Side-chain requirements of a minibinder for an arrestin-like domain

The site posed a problem of mixed chemistry: one small protein had to cover aromatic and aliphatic side chains on a set of strands, accommodate the charges around them, and meet proline-rich loops whose backbone offers polar groups. The target was the arrestin-like N-terminal domain-containing protein of Anaerolineae, possibly represented here by a single domain. Every structure and binding outcome described below was predicted by computation, and none was measured.

Target sequence: MSGTHYFEVTTPVSPPLKGGITAEILEEGKPTNYIIRSDKDWSVKVDWFLEGALTDCICGNWCLHLYMESIGPGPEFVLPYGEVRVPLEPCGDGRYSYEIKVRPGTVRPEHCSVPYKLVVALTYRTPVCDKPGPMAGFCELPIIQFYESDKQGT

Starting binder sequence: RSIFQRALEEFFEESKGIEDIEEAQALLREIVLRFLREAGIGPLAAEALAEHFAEYVEEFMEEQRRRQ

Predicted starting complex, target first:
């Protein structure tokens, strides 16, 4: 529950469709204070929904990416590695969830003092030809930083 | 008004007279990218979202014709 949330159906339909997207950062399955250990697993749990009378008629796939972009001199990432596709479920409740897991060491020690802007992007692809459709959203997360545990006896 | 709705409205105005799909696609990509970057979205995320809508440009052009 943080950052700007934005979801759009770009064609006007009747009855209308709407949706929403939220995300939260987890460390070992628990909420974080936005200063994250780079040498441990962490994740972004994304929840989104689509509602409206025509929801039962829509098939295809949701595609999900996490963009992690340093503010300053540092790296930029598109996560997870590989592609996330979540099928739309016309007969479902219109609610979706996915956890983007980030492997330890993705942020190297020399980049731990730099803040990062995180954006989760969600796009819709059609069922047959896998073409972009008129639905997309994004969710900004709080700016985060990373740290690495000190080694004992260094 | 949503960022994507504003971008699409500008696209409909700026694309008048354009018949070439690749030209329209490039225009839409640039407009969406600009709106997202002005809203503070980083370059990688903004480029990915802009490309998504740019690949859908033929449908937007068809929708524009239906509204005429």
């Amino acid at each position: 529950m943080s950052g700007t949330h934005y979801f759009e159906v770009t064609t006007p339909v009747s009855p209308p469709l709407k949706g929403g997207i939220t995300a939260e950062i987890l460390e070992e399955g628990k909420p974080t204070n936005y200063i994250i250990r780079s040498d441990k697993d962490w994740s972004v749990k994304v929840d989104w929904f689509l509602e409206g009378a025509l929801t039962d008629c829509i098939c295809g796939n949701w595609c999900l990416h996490l963009y992690m972009e340093s503010i300053g001199p540092g790296p930029e990432f598109v996560l997870p590695y590989g592609e996330v596709r979540v099928p739309l479920e016309p007969c479902g409740d219109g609610r979706y969830s996915y956890e983007i897991k980030v492997r330890p060491g993705t942020v190297r020690p020399e980049h731990c003092s730099v803040p990062y802007k995180l954006v989760v992007a969600l796009t819709y692809r059609t069922p047959v030809c896998d073409k972009p459709g008129p639905m997309a959203g994004f969710c900004e997360l709080p700016i985060i930083q990373f740290y690495e545990s000190d080694k004992q006896g260094t | 008004r949503s960022i994507f709705q504003r971008a699409l409205e500008e696209f409909f105005e700026e694309s008048k007279g354009i018949e070439d799909i690749e030209e329209a696609q490039a225009l839409l990509r640039e407009i969406v990218l600009r709106f997202l970057r002005e809203a503070g979205i980083g370059p990688l995320a903004a480029e990915a979202l802009a490309e998504h809508f740019a690949e859908y440009v033929e449908e937007f052009m068809e929708e524009q014709r239906r509204r005429q």

The 68-residue binder had three helices, with the third making most of the contact. Each mutant was compared with the parent sequence, the best design up to that point. All substitutions were in the binder.

The first mutant combined Phe4→Lys and Glu55→His. In helix 1, Phe4 had rested against target Glu8 and Phe138, while Glu55 in helix 3 had touched target Pro132 and formed a salt bridge with Arg125. Predicted affinity decreased. Lys4 lay against target Glu8 and Thr10 but left Phe138, and His55 kept only Pro132. Losing either the aromatic contact or the ion pair could have been responsible.

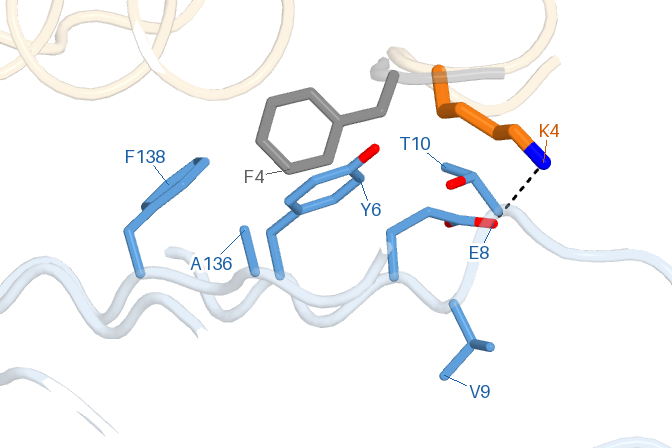
Phe4→Lys near target Glu8, Thr10 and Phe138, with the old side chain gray, the new one orange and target residues blue. Dashes in these pictures mark polar contacts in a single prediction; the text goes by what most predictions agree on, which may be fewer bonds.

Tyr56→Leu replaced a helix 3 ring that lay on target Gly133 and Pro134. The predicted effect was neutral. Leucine settled against target Pro132 and Gly133, suggesting that this loop did not require an aromatic partner.

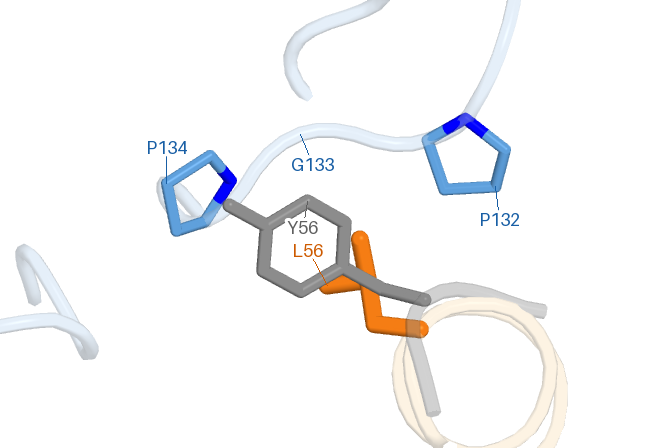
Tyr56→Leu beside target Pro132, Gly133 and Pro134.

Tyr56→Thr altered the same loop contact and came with Glu63→Asp, farther along helix 3, where glutamate had grazed target Pro12. Here the predicted effect was negative. Thr56 touched target Pro132 and Gly133, Asp63 made no lasting contact, and binder Leu49 lost target Ala121. Threonine's poor helix propensity may have contributed.

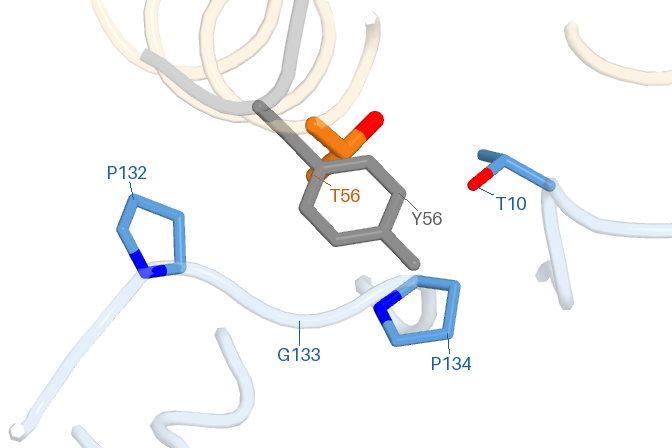
Tyr56→Thr with target Thr10 and Pro132 to Pro134.

Ala45→Pro and Phe53→Leu were introduced together in helix 3. Ala45 had contacted target Tyr67 and Val119 and made a backbone hydrogen bond to Glu69; Phe53 had met target Thr10 and Ala136. Predicted affinity increased, and this mutant became the parent sequence. Pro45 kept both nonpolar contacts without the hydrogen bond, Leu53 only brushed target Ala136, and binder His52 gained a hydrogen bond to the backbone of target Tyr124. Proline may have steadied the start of the helix, or the smaller leucine may have let it seat better.

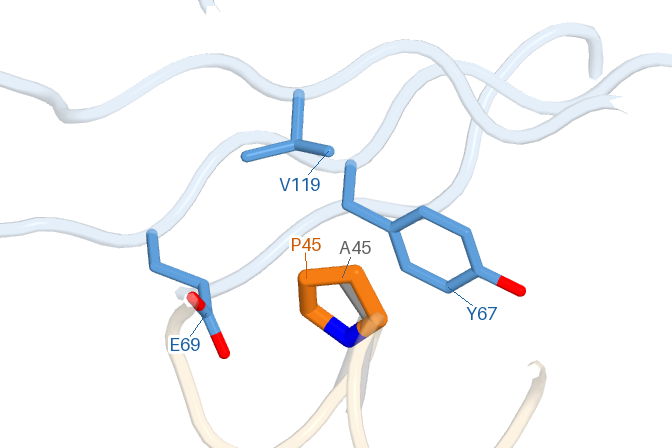
Ala45→Pro among target Tyr67, Glu69 and Val119.

His52→Asn was paired with Glu63→Ser. In mid-helix 3, His52 had lain against target Thr123 and Pro132 while hydrogen bonding to the backbone of Tyr124 and Gly133; Glu63 had touched target Pro12. Predicted affinity decreased sharply, and no reliable binding arrangement emerged. Asparagine may have been too short to bridge strand and loop, although the serine could also have mattered.

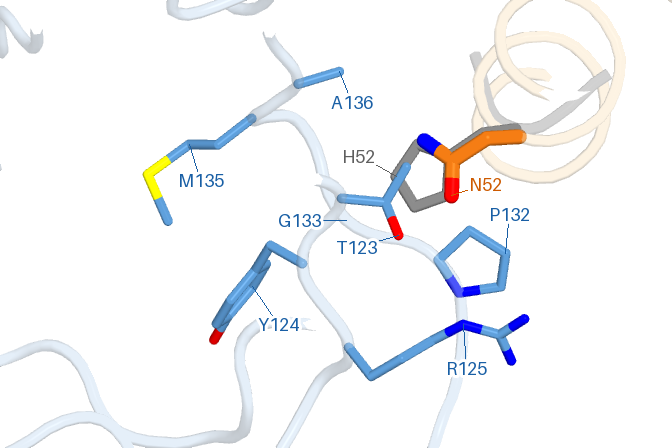
His52→Asn near target Thr123, Tyr124, Pro132 and Gly133.

Glu59→Phe changed a helix 3 residue with no persistent target contact. The predicted effect was negative. The ring did reach target Pro12, so the contacts alone did not explain the loss.

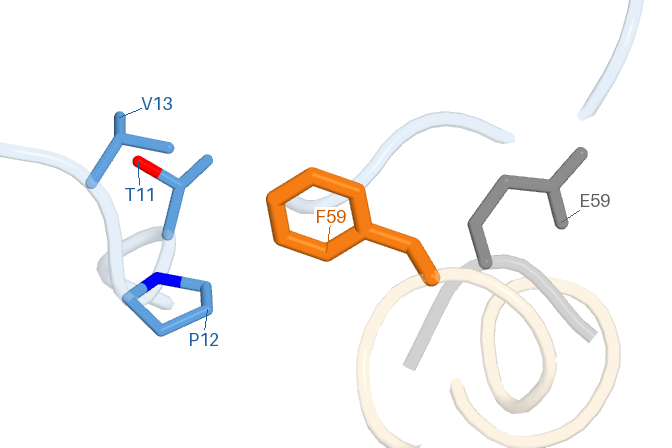
Glu59→Phe beside target Thr11, Pro12 and Val13.

Another mutant carried Ile41→Phe, Leu49→Phe, Glu55→Gln and Glu63→Val. Ile41, in the loop before helix 3, had contacted target Phe138 and Glu140, and Leu49 had covered target Ala121 and Phe138. The two glutamates had touched target Pro132 and Pro12, respectively. The predicted effect was strongly negative, leaving the complex without a trustworthy model. Crowding around target Phe138 by two new rings was one possible cause.

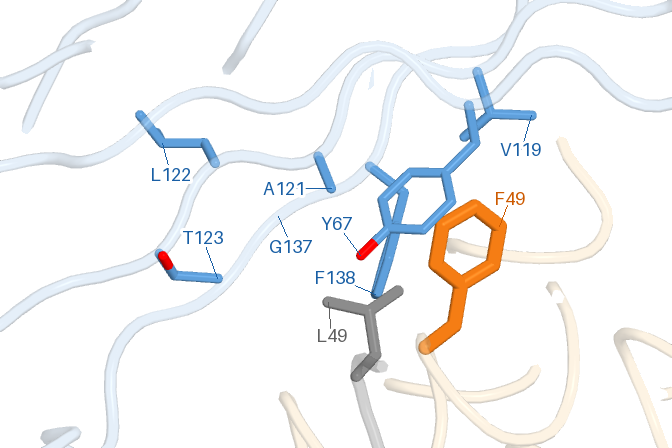
Leu49→Phe facing target Val119, Ala121 and Phe138.

Leu8→Ile in helix 1 and Phe60→Leu in helix 3 replaced two residues that touched target Thr10. Predicted affinity was essentially unchanged, and the parent sequence was retained. Neither replacement held on to the target, while binder Glu59 formed a salt bridge with target Lys131. The lost contacts were apparently minor or were compensated.

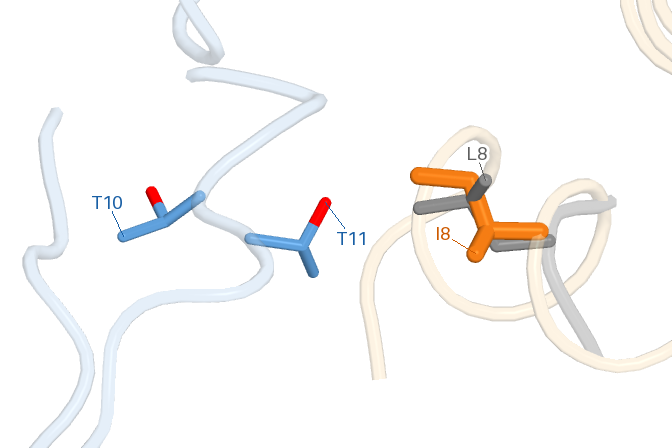
Leu8→Ile near target Thr10 and Thr11.

Ser2→Pro, Pro43→Val, Ala48→Tyr and Tyr56→Glu were then combined. Near the amino terminus, Ser2 had hydrogen bonded to target Glu8. In helix 3, Pro43 and Ala48 had lightly touched target Glu69 and Tyr67, respectively, and Tyr56 had covered target Gly133 and Pro134. Predicted affinity decreased steeply, with no dependable placement of the binder. A carboxylate beside the loop's carbonyls or a bulky ring at position 48 could have been unfavorable, but the causes could not be separated.

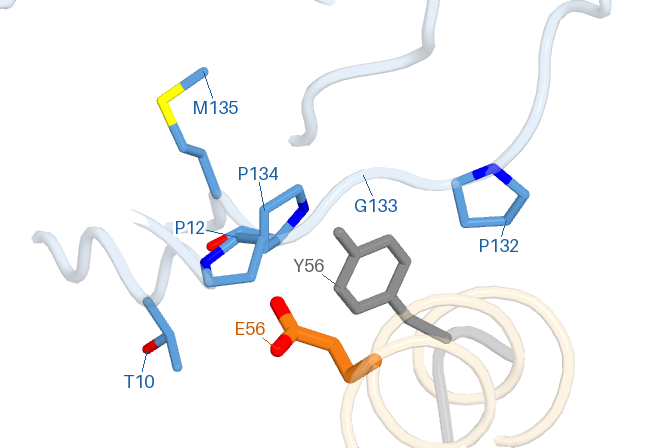
Tyr56→Glu, overlaid on the parent sequence's pose, near target Pro132 to Met135.

The next mutant contained Ala39→Ser, Pro45→Val, Tyr56→Asn and Arg67→Gln. Ala39 in helix 2 had skimmed target Glu140, Pro45 had met target Tyr67 and Val119, and Tyr56 had lain on target Gly133 and Pro134. Binder Arg67, near the carboxyl terminus, had made no stable contact. A large negative effect was predicted. Val45 kept its partners and restored the backbone bond to target Glu69, but Asn56 only grazed the loop, Ser39 and Gln67 stayed clear, and binder Phe4 lost target Ala136 and Phe138. The recovered bond seemingly could not offset the looser packing.

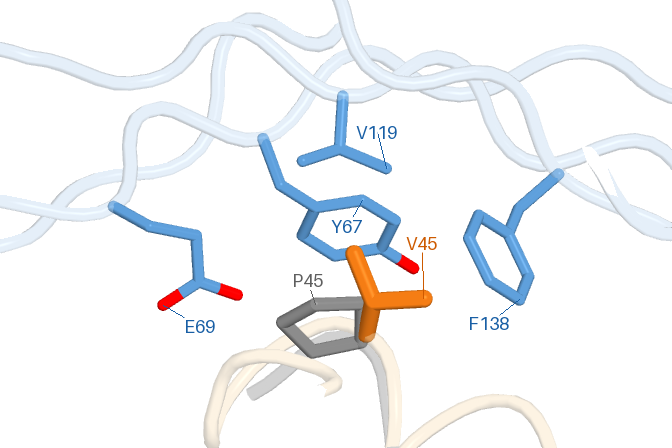
Pro45→Val with target Tyr67, Glu69, Val119 and Phe138.

Ile3→Val accompanied Tyr56→Arg. Ile3 in helix 1 had touched target Tyr6 and Phe138, and Tyr56 target Gly133 and Pro134. Predicted affinity decreased greatly. Val3 retained only a faint contact with target Tyr6, while Arg56 stretched along target Pro132 to Pro134. Binder Glu55 regained its salt bridge with target Arg125, but binder His52 lost its bond to target Tyr124. That loss, or poorer coverage of Phe138, may have outweighed the gains.

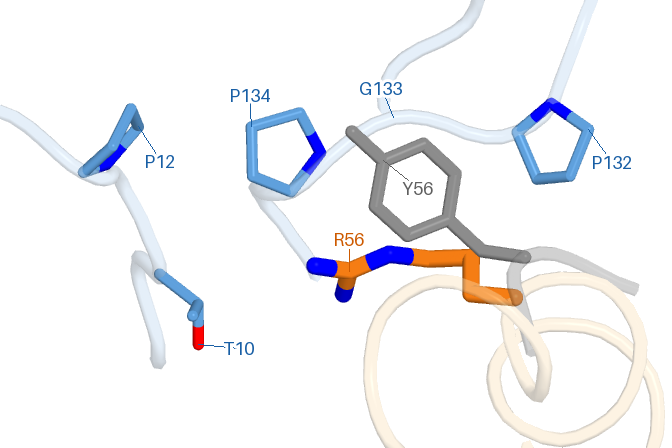
Tyr56→Arg alongside target Pro132, Gly133 and Pro134.

Ala48→His enlarged a helix 3 side chain that had scarcely reached target Tyr67. The predicted effect was positive, and the substitution was carried forward. Histidine lay against target Tyr67 and Thr123, probably filling space that alanine had left open. Contacts also shifted elsewhere, with binder Leu53 settling on target Ala136.

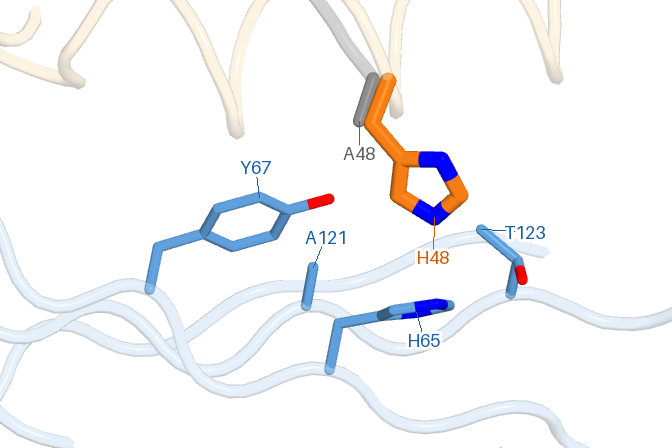
Ala48→His among target His65, Tyr67, Ala121 and Thr123.

Ile41→Leu changed the branching of the loop residue resting on target Phe138 and Glu140. Predicted affinity decreased. Leucine kept both partners and added target Val119, yet binder Leu53 and Phe60 lost target Ala136 and Pro134, respectively. The new shape may have tilted helix 3.

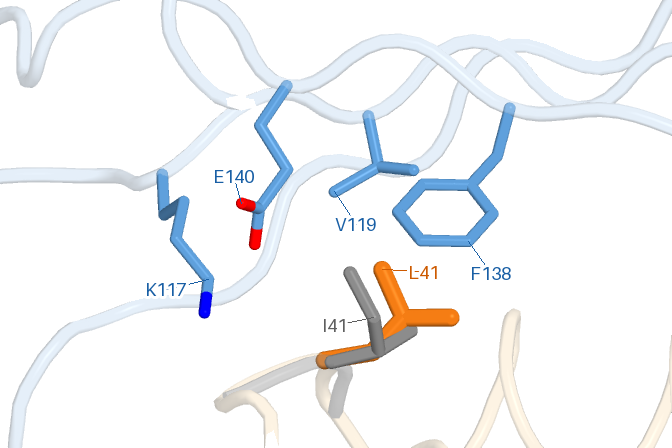
Ile41→Leu near target Val119, Phe138 and Glu140.

Ile3→Pro altered a residue that now touched only target Phe138. The predicted effect was markedly negative. Proline preserved that contact, but binder Leu53, Phe60 and Ala-free helix 3 neighbor Glu63 lost target Ala136, Pro134 and Thr11, respectively. These distant changes suggested a shift of the whole binder, for which the local contact offered no explanation.

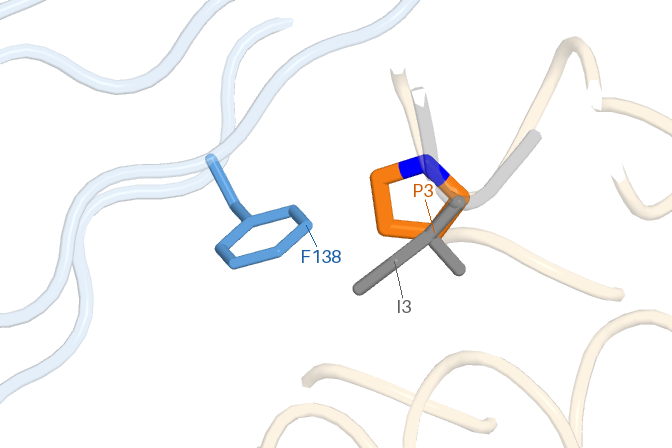
Ile3→Pro against target Phe138.

Tyr56→Asn, Val57→Ala, Glu59→Phe and Glu63→Ala together remodelled the later part of helix 3. Tyr56 had covered target Gly133 and Pro134, Val57 and Glu59 had lacked lasting contacts, and Glu63 had touched target Thr11 and Pro12, hydrogen bonding to the Thr11 backbone. Predicted affinity increased, and all four entered the parent sequence. Asn56 hydrogen bonded to the backbone of target Pro132 and Gly133, Phe59 met target Pro12 and Pro134, and Ala63 fitted against target Thr10 to Pro12; Ala57 remained out of contact. Binder His48 also gained a hydrogen bond to target Tyr67. Since Asn56 and Phe59 had each appeared in poorer mutants, their value probably depended on context, with smaller neighbors perhaps letting the ring reach both prolines.

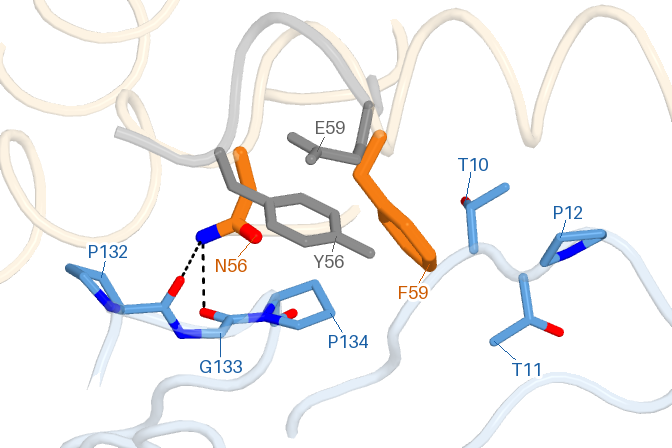
Tyr56→Asn and Glu59→Phe with target Pro12, Pro132, Gly133 and Pro134.

Ile3→Pro recurred in this background, with Gln64→His in helix 3. Ile3 had contacted target Phe138, and Gln64 had brushed target Thr10. The predicted effect was negligible, so the parent sequence stood. Pro3 touched target Tyr6 and Phe138, and His64 made no stable contact. The remodelled helix may have made proline more tolerable, though a contribution from His64 could not be excluded.

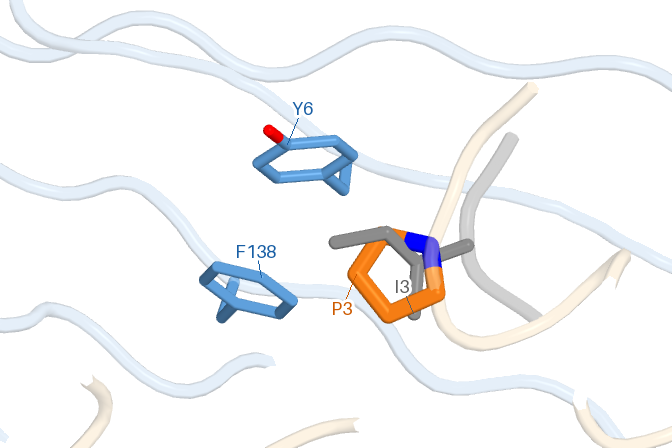
Ile3→Pro beside target Tyr6 and Phe138.

Leu36→Phe and Leu44→Gln replaced a helix 2 leucine on target Phe138 and a helix 3 leucine on target Tyr67 and Glu76. Predicted affinity decreased. Phe36 kept its partner, whereas Gln44 retained only Tyr67. Extra bulk at the first position or lost hydrophobicity at the second could have accounted for this.

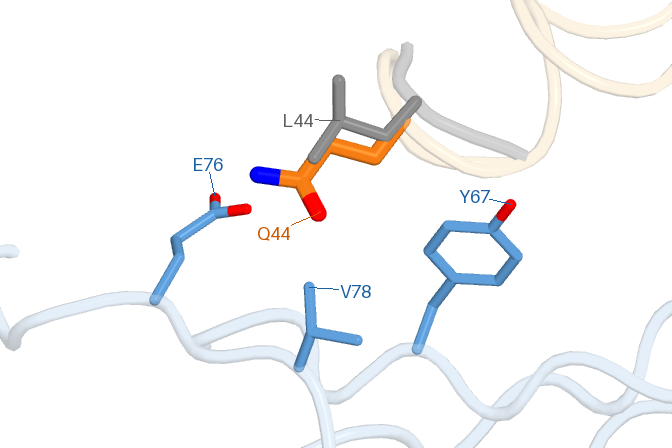
Leu44→Gln near target Tyr67, Glu76 and Val78.

His52→Trp, Glu55→Met, Asn56→Trp and Arg67→Trp all fell in helix 3. His52 and Asn56 had hydrogen bonded to the target backbone at Tyr124, Pro132 and Gly133 between them, Glu55 had touched target Pro132, and binder Arg67 had reached target Pro12. The predicted effect was severely negative, and no credible complex was obtained. Large indoles probably could not reproduce the close polar fit at positions 52 and 56.

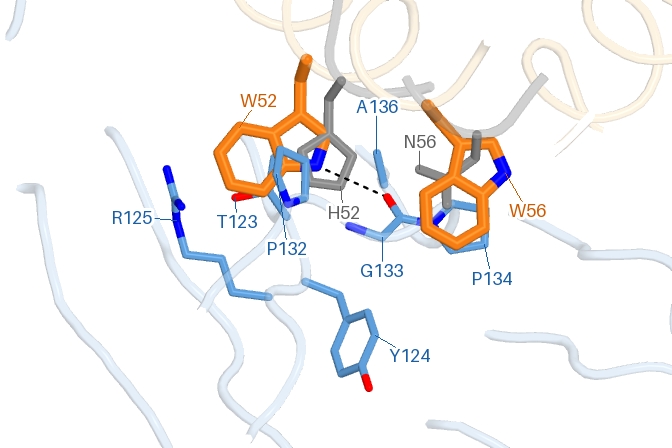
His52→Trp and Asn56→Trp near target Thr123, Tyr124, Pro132 and Gly133.

The best design overall carried Ala45→Pro, Ala48→His, Phe53→Leu, Tyr56→Asn, Val57→Ala, Glu59→Phe and Glu63→Ala. Its predicted affinity was far higher than that of the starting binder, and its interface was modelled with confidence.

Final binder sequence: RSIFQRALEEFFEESKGIEDIEEAQALLREIVLRFLREAGIGPLPAEHLAEHLAENAEFFMEAQRRRQ

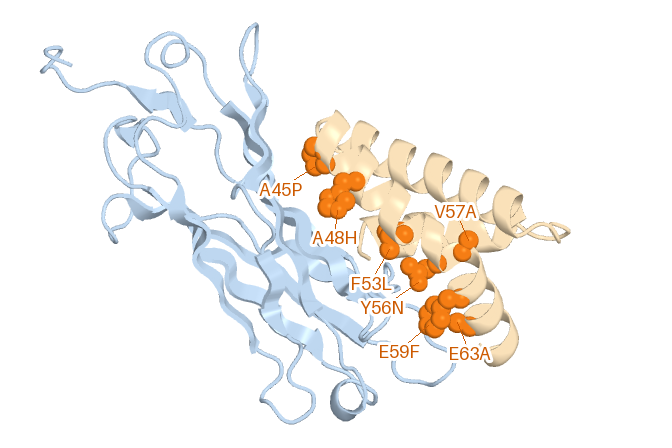
The final complex, with the target pale blue, the binder pale orange and side chains that differ from the start as orange spheres.

Taken together, the predictions favored nonpolar coverage of target Phe138 by binder Ile3, Phe4, Leu36, Ile41 and Leu49, and of target Tyr67 by binder Leu44 and Pro45. They favored histidine at binder position 48, the only gain traced to a single substitution. Toward the target backbone at Tyr124, Pro132 and Gly133, they favored compact hydrogen-bonding side chains, His52 and Asn56, the latter in combination with Ala57, Phe59 between the target prolines and a small Ala63. They disfavored leucine at position 41 and, less conclusively because several substitutions came together, replacement of His52, charge or tryptophan at position 56, and added bulk around target Phe138. An extra contact was not in itself enough to raise predicted affinity.